Engineer: What is the target, and where does the binder sit on it?

Analyst: It is a DUF2849 domain-containing protein from an Alphaproteobacteria bacterium, possibly just one domain of it. The site combines a helical patch with nearby strands and loops, mixing hydrophobic side chains with arginines. No binder here has been made or tested, and all structures and outcomes are computed.

Engineer: The target sequence is: MTARIITANRLDTGIVVYLNQLFDWSTEISAARVITEDSEVEDVLKIVDRAKIGENVVGVYAIDVDDTDEIDVPVPLRFRERIRVNGPTVSPHHVTPHHA

The starting minibinder, with 88 residues, is: MNYFEKINKKISKKNKKEIKKLYRKYKKADKKDNPEEFLKYLFKLAGIIKEEGVYVEIKGVEFSMDKEAENNLSLHIFLVEKAVKYLQ

Predicted starting complex, target first:
Amino acid sequence: MTARIITANRLDTGIVVYLNQLFDWSTEISAARVITEDSEVEDVLKIVDRAKIGENVVGVYAIDVDDTDEIDVPVPLRFRERIRVNGPTVSPHHVTPHHA
Amino acid sequence: MNYFEKINKKISKKNKKEIKKLYRKYKKADKKDNPEEFLKYLFKLAGIIKEEGVYVEIKGVEFSMDKEAENNLSLHIFLVEKAVKYLQ
Repeated sequence: MTARIITANRLDTGIVVYLNQLFDWSTEISAARVITEDSEVEDVLKIVDRAKIGENVVGVYAIDVDDTDEIDVPVPLRFRERIRVNGPTVSPHHVTPHHA
Repeated sequence: MNYFEKINKKISKKNKKEIKKLYRKYKKADKKDNPEEFLKYLFKLAGIIKEEGVYVEIKGVEFSMDKEAENNLSLHIFLVEKAVKYLQ
């Protein structure tokens, strides 16, 4: 099932974070607030933009994820977003640039 | 919310043309969801940004292609997209 979550980069470190259900930023995508309604996405983005929690991050936006019963954590649909999940220190092994 | 963003210096005419060409290919690879092409153009863009000594300042915080960023693909994406945005 396709759903949305909210992501940003922390202003002080640039690390990737996800908005949780308590309207706090978490480094763990498993804690992300999963949103199924487009109108709620717009409301959440407005809340973050106007609230104090938006002051510690940059680049707030929504992303599409796969949120099925078989998967414990949301899985971003786009490759660029999947590599962000592993920030700041690790890229997925299968996406490491090939040198040979 | 205040995004105060700027780039620290002018980039050479040659590198501006190259960035524009590479960014077009980068965006195309992203739209096609092609991992190998996406990473190829990401690294090429990041290399030019590092060569030019570009940094992005957001709300008084500086982000550059330094030692920390070189080992962090999410920071590569962040820096490339922010730096190119201000060159356009």

Does N72R in the binder compromise recognition of the target?

Analyst: No, predicted recognition is about the same. In its binder loop, N72 only grazes target G87, P88 and T89. Arginine rests against P88, and binder F43 gains contact with target P92, but with no evident benefit. The starting design remains the parent, the best so far on which each candidate is built.

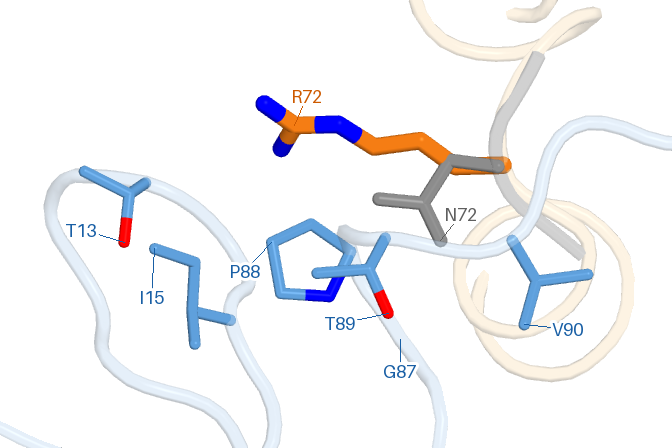
N72R beside target G87, P88 and T89, with the old side chain gray, the new one orange and target residues blue. Throughout, dashed lines are the polar contacts of just the one model drawn; some don't hold up in repeat predictions, and the text doesn't count them.

Engineer: Were the binder to carry D30W/D33W/K59N, how would it fare?

Analyst: Likely worse than the parent, which stays. Binder D30 forms salt bridges with target R78 and R80, D33 hydrogen-bonds to the target's F79 backbone, and K59 lies against target L11. The candidate has no reliable placement, so its contacts are unknown. Losing two carboxylates near arginines is a plausible cost, though no replacement is isolated.

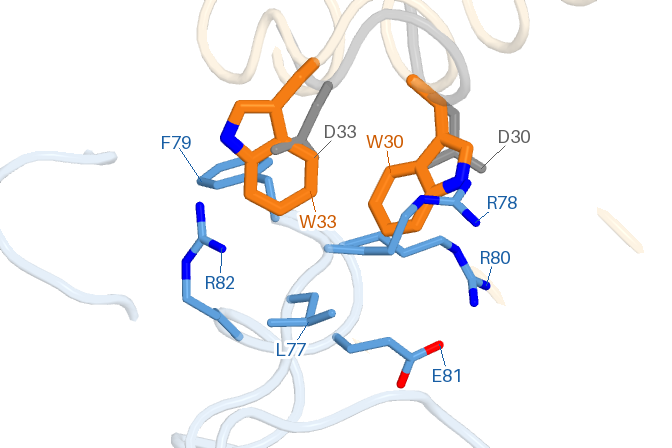
D30W and D33W laid onto the parent's pose, near target R78, F79 and R80.

Engineer: Should Y3W/L39F/F78M be avoided?

Analyst: Yes, predicted binding drops, and the set is discarded. Binder Y3 touches target V58, L39 in the second helix meets target F79, and F78 in the fourth covers target N9 and V58. The candidate's pose is uncertain. All three stay hydrophobic, so shape may matter here as well as chemistry.

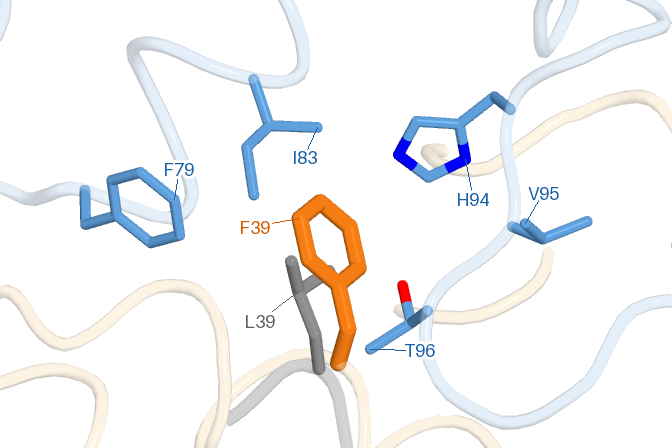
L39F near target F79, I83 and V95.

Engineer: Would the K85E candidate bind weaker than the parent, or stronger?

Analyst: Stronger, by prediction, and it becomes the parent. Neither lysine nor glutamate at this fourth-helix position has a steady target contact, and binder D30 even loses its salt bridge to target R80. Contacts don't explain the gain, though added negative charge might suit an arginine-bearing site.

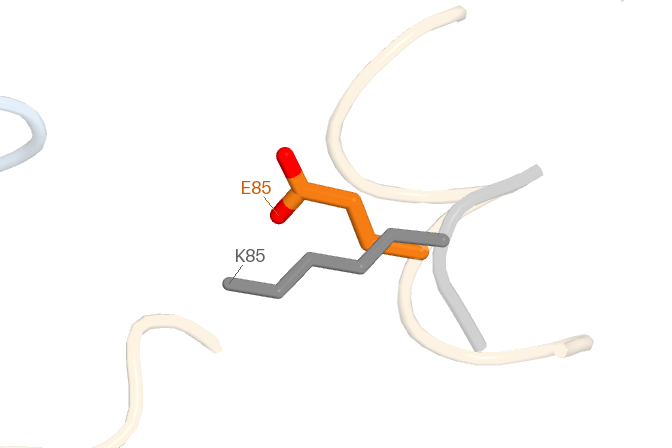
K85E, with no target residue close enough to draw.

Engineer: How does D33Y/V61N/F63A/E70K change affinity?

Analyst: It is predicted to lower it sharply, so the parent stands. Binder D33 touches target R78 and bonds to the F79 backbone. V61 and F63, on the binder's second strand, both meet target L11, while E70 has no lasting contact. No dependable pose emerges, but polar asparagine and small alanine would plausibly cover that leucine poorly.

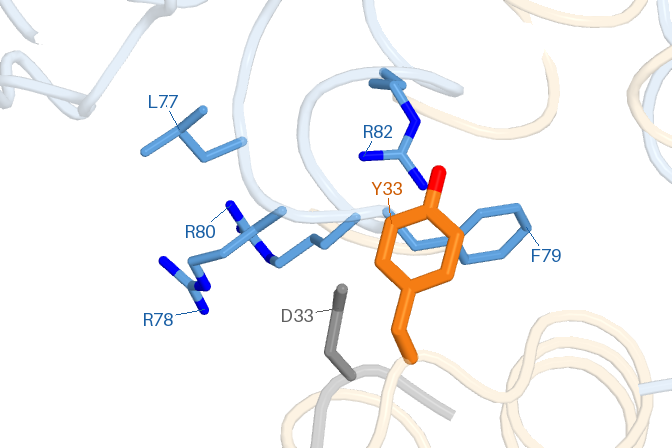
D33Y laid onto the parent's pose, near target R78, F79 and R80.

Engineer: Can the E5K/Y55E/H76Q/Y86A candidate out-bind the parent?

Analyst: Yes, it is predicted to, and all four replacements carry forward. Binder positions 5 and 55 lie in loops, 76 and 86 in the fourth helix. None holds a target contact before or after, so the gain is unexplained and belongs to the set as a whole.

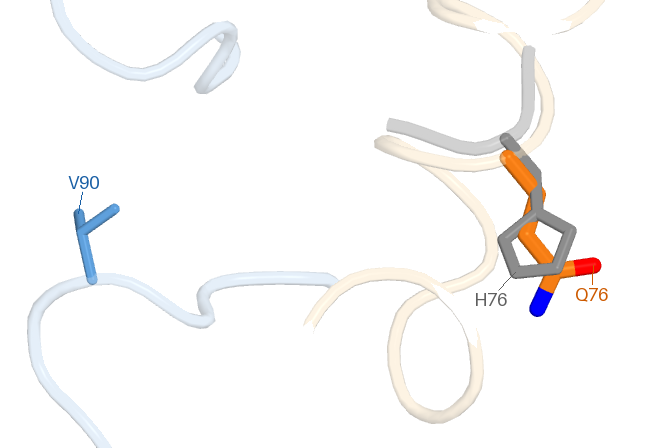
H76Q near target V90.

Engineer: Does V84A compromise recognition?

Analyst: No, predicted recognition improves, making this the new parent. Neither side chain at this fourth-helix position engages the target consistently. Alanine favors helices more than branched valine does, so a steadier binder helix is one possible reason.

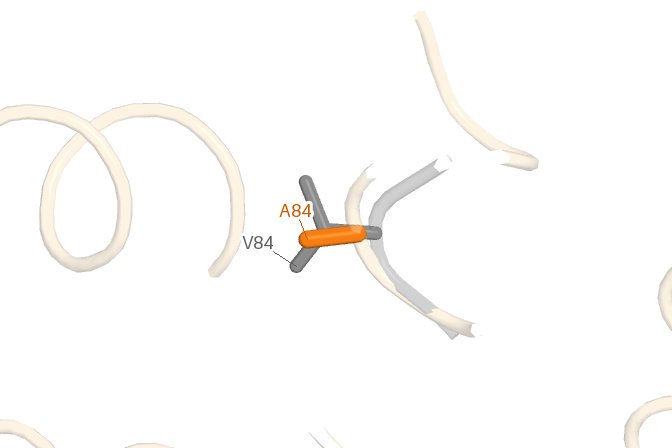
V84A, with no target residue within drawing range.

Engineer: With E85K, how would the binder compare with the parent?

Analyst: Likely worse, so glutamate stays. Binder position 85 again makes no steady contact either way, although a backbone hydrogen bond from binder N71 to target T89 disappears. The reversal agrees with K85E: the predictions prefer glutamate to lysine in both backgrounds, presumably through an indirect effect.

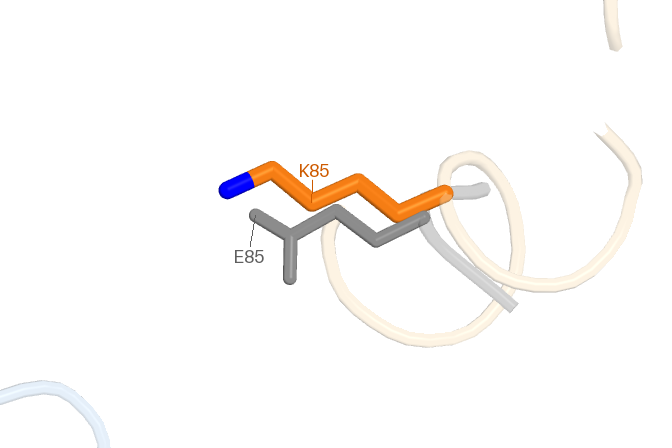
E85K, with no target residue near enough to show.

Engineer: Is I58V/L73I/I77V/F78H a set to avoid?

Analyst: Yes, predicted binding falls steeply, and the parent is kept. Binder position 58, on the first strand, trades target L11 for target V58. In the fourth helix, I73 keeps the contact L73 has with target I83, but shortening I77 leaves it just brushing I83 and R80. Binder F78 spans target N9, G14 and V58, whereas histidine retains only N9. The N71 bond to target T89 also goes. Thinner hydrophobic coverage seems a reasonable explanation.

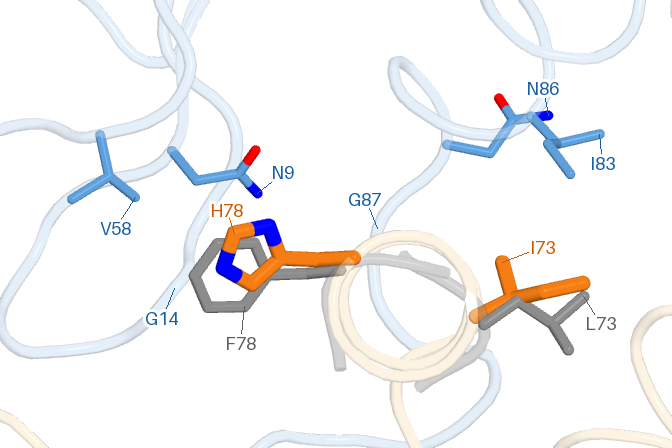
F78H and L73I near target N9, G14, V58 and I83.

Engineer: Would D33S/V61M/F78Y make binding weaker or stronger?

Analyst: Much weaker, most likely, so nothing carries forward. The set alters the binder's contacts with target R78 and F79 at position 33, L11 at 61, and N9, G14 and V58 at 78. The candidate cannot be placed with confidence. Serine removes a charge, methionine adds length and tyrosine adds a hydroxyl that may be hard to bury; any could contribute.

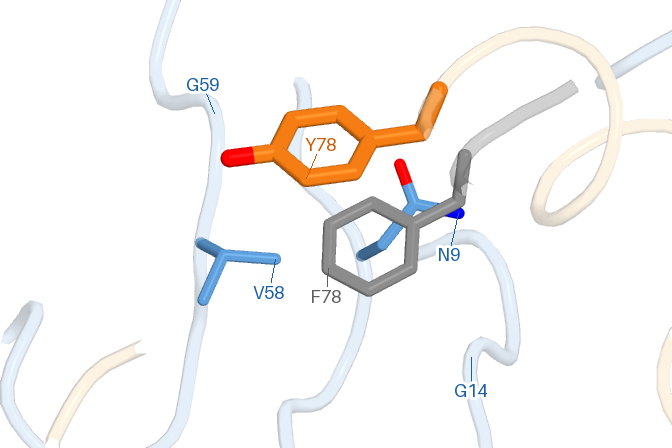
F78Y near target N9, G14 and V58.

Engineer: What does D33I/V61I/F63I/N72V do to affinity?

Analyst: It probably lowers it greatly, leaving the parent in place. Binder D33 bonds to the target's F79 backbone, V61 meets target L11, F63 meets L11 and T13, and N72 touches P88. The new contacts are unresolved. Isoleucine cannot make aspartate's side-chain hydrogen bonds and lacks phenylalanine's flat face, but the blame can't be divided.

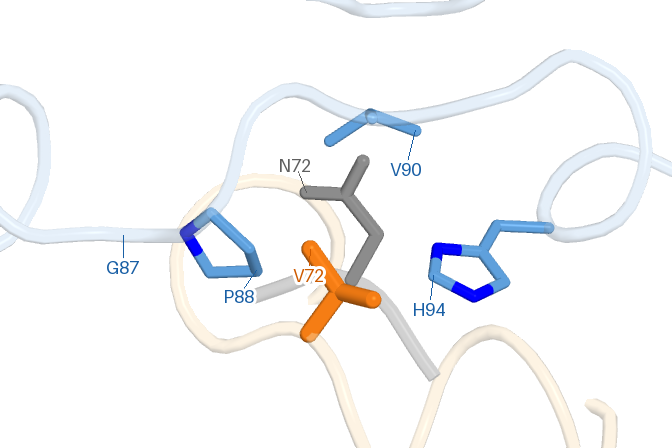
N72V near target G87, P88 and V90.

Engineer: Can D33L/L73F/E81N beat the parent?

Analyst: No, it is predicted to fall far short and is dropped. Besides changing binder D33, it enlarges L73, which rests on target I83, and neutralizes E81, the salt-bridge partner of target R80. There is no trustworthy pose, but removing two acids beside the target's arginines could well be costly.

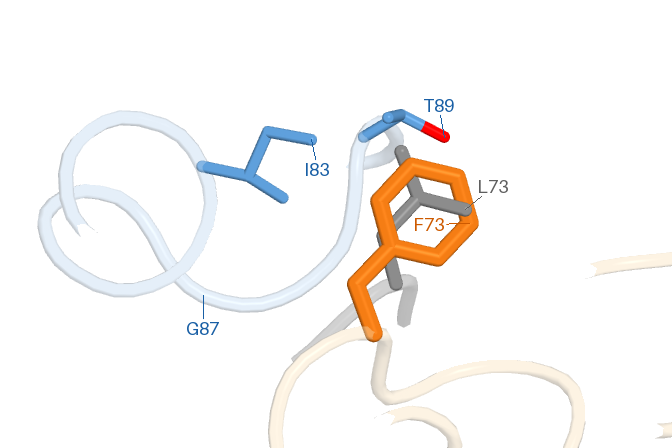
L73F near target I83, G87 and T89.

Engineer: Does G53P/E62N/L79I impair recognition?

Analyst: No, modelled recognition improves, and this candidate becomes the parent. These binder positions lie in a loop, the second strand and the fourth helix, with no persistent target contacts before or after. Proline might stiffen the loop, but contacts offer no explanation. Binder N71 loses its backbone bond to target T89 here too, so that bond appears dispensable.

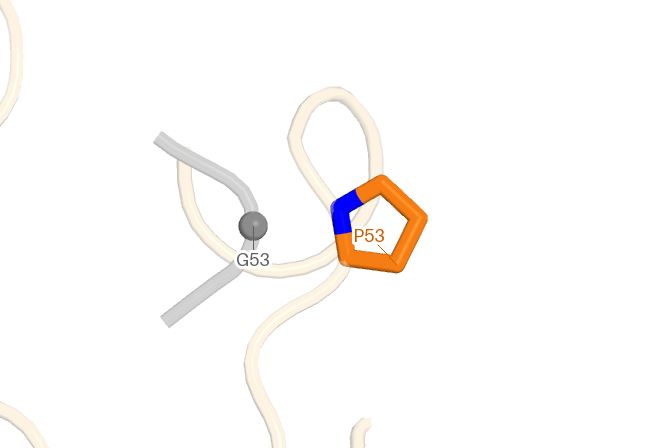
G53P, with no target residue close enough to appear.

Engineer: Were the binder to carry F78S, how would it do?

Analyst: Likely far worse than the parent, so phenylalanine stays. Its ring lies across target N9, G14 and V58, and with serine the binder has no convincing pose. This replacement stands alone, making it the clearest evidence for an interface side chain. Small, polar serine presumably leaves that surface uncovered.

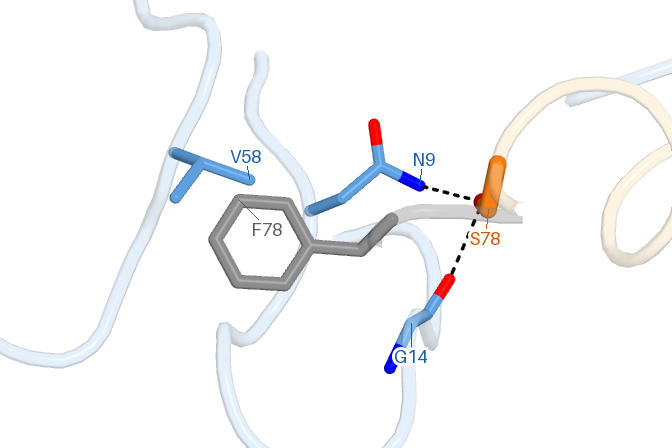
F78S near target N9, G14 and V58.

Engineer: Should P35Y/F38A/I58V/I77P be avoided?

Analyst: Yes, computed binding drops heavily, and the parent holds. In the binder's second helix, P35 meets target F79, and F38 spans F79, R80 and I83. Binder I58 touches target L11 and V58, and I77 touches I83. The candidate's placement is unclear. Alanine strips away a broad ring and proline may disrupt the fourth helix, though neither is seen separately.

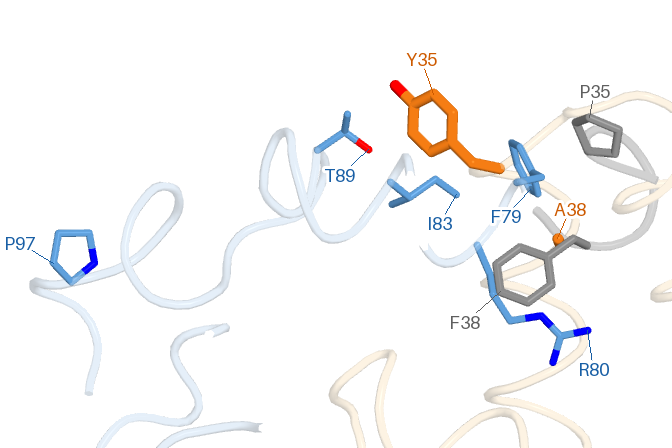
F38A and P35Y near target F79, R80 and I83.

Engineer: Would I58Y/N71M/N72Y/S74Q bind weaker than the parent, or stronger?

Analyst: Far weaker, according to the prediction, so it is set aside. Binder Y58 keeps isoleucine's contacts with target L11 and V58. N71 only skims the target loop, while M71 forms a backbone hydrogen bond with T89. Binder position 72 shifts from target G87 to P88. S74 touches target R84, whereas Q74 also reaches I15 and V16 and bonds to the V16 and R84 backbones. These richer contacts don't explain the loss.

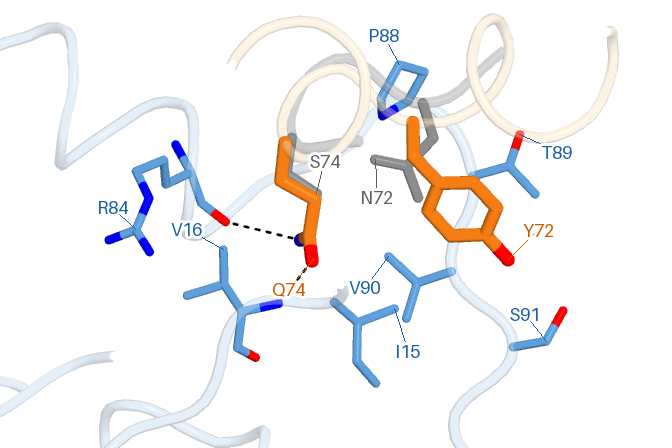
S74Q and N72Y near target I15, V16, R84 and P88.

Engineer: Which design is best overall?

Analyst: The one carrying E5K/G53P/Y55E/E62N/H76Q/L79I/V84A/K85E/Y86A. It is predicted to bind far better than the start, with a confidently modelled interface.

Its sequence is: MNYFKKINKKISKKNKKEIKKLYRKYKKADKKDNPEEFLKYLFKLAGIIKEEPVEVEIKGVNFSMDKEAENNLSLQIFIVEKAAEALQ

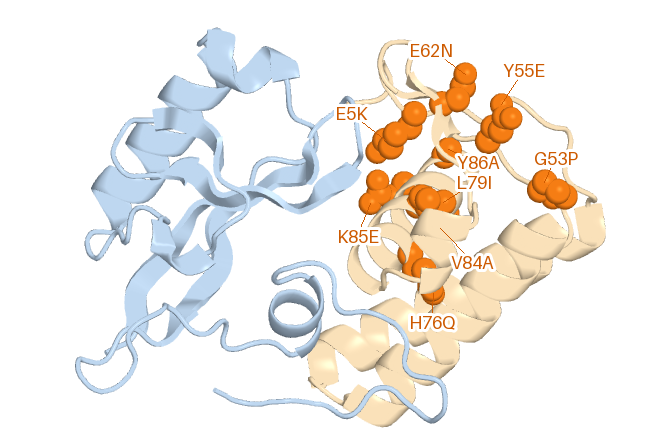
The final complex, with the target pale blue, the binder pale orange and side chains that differ from the start as orange spheres.

Engineer: What does this target want from a binder?

Analyst: The predictions favor hydrophobic coverage flanked by acids. Binder F78 supplies a nonpolar ring over target N9, G14 and V58, with L75 also meeting G14. Binder P35, F38 and L39 gather around target F79, while F38 and I77 cover I83. Binder I58, K59 and V61 meet target L11, and F63 meets T13. Along the target's other loop, binder L73 touches P88 and V90 and makes a backbone bond with P88.

For the acids, binder D30 pairs with target R78, E81 pairs with R80, and D33 bonds to the F79 backbone. The predictions argue against shrinking the hydrophobic side chains, making them polar or removing those acids, although only F78 has support from a lone replacement. Extra contacts are no guarantee of improvement. Every predicted gain comes from positions without steady target contact, so the favored approach is to preserve the interface and adjust the binder around it, including glutamate at 85 and alanine at 84.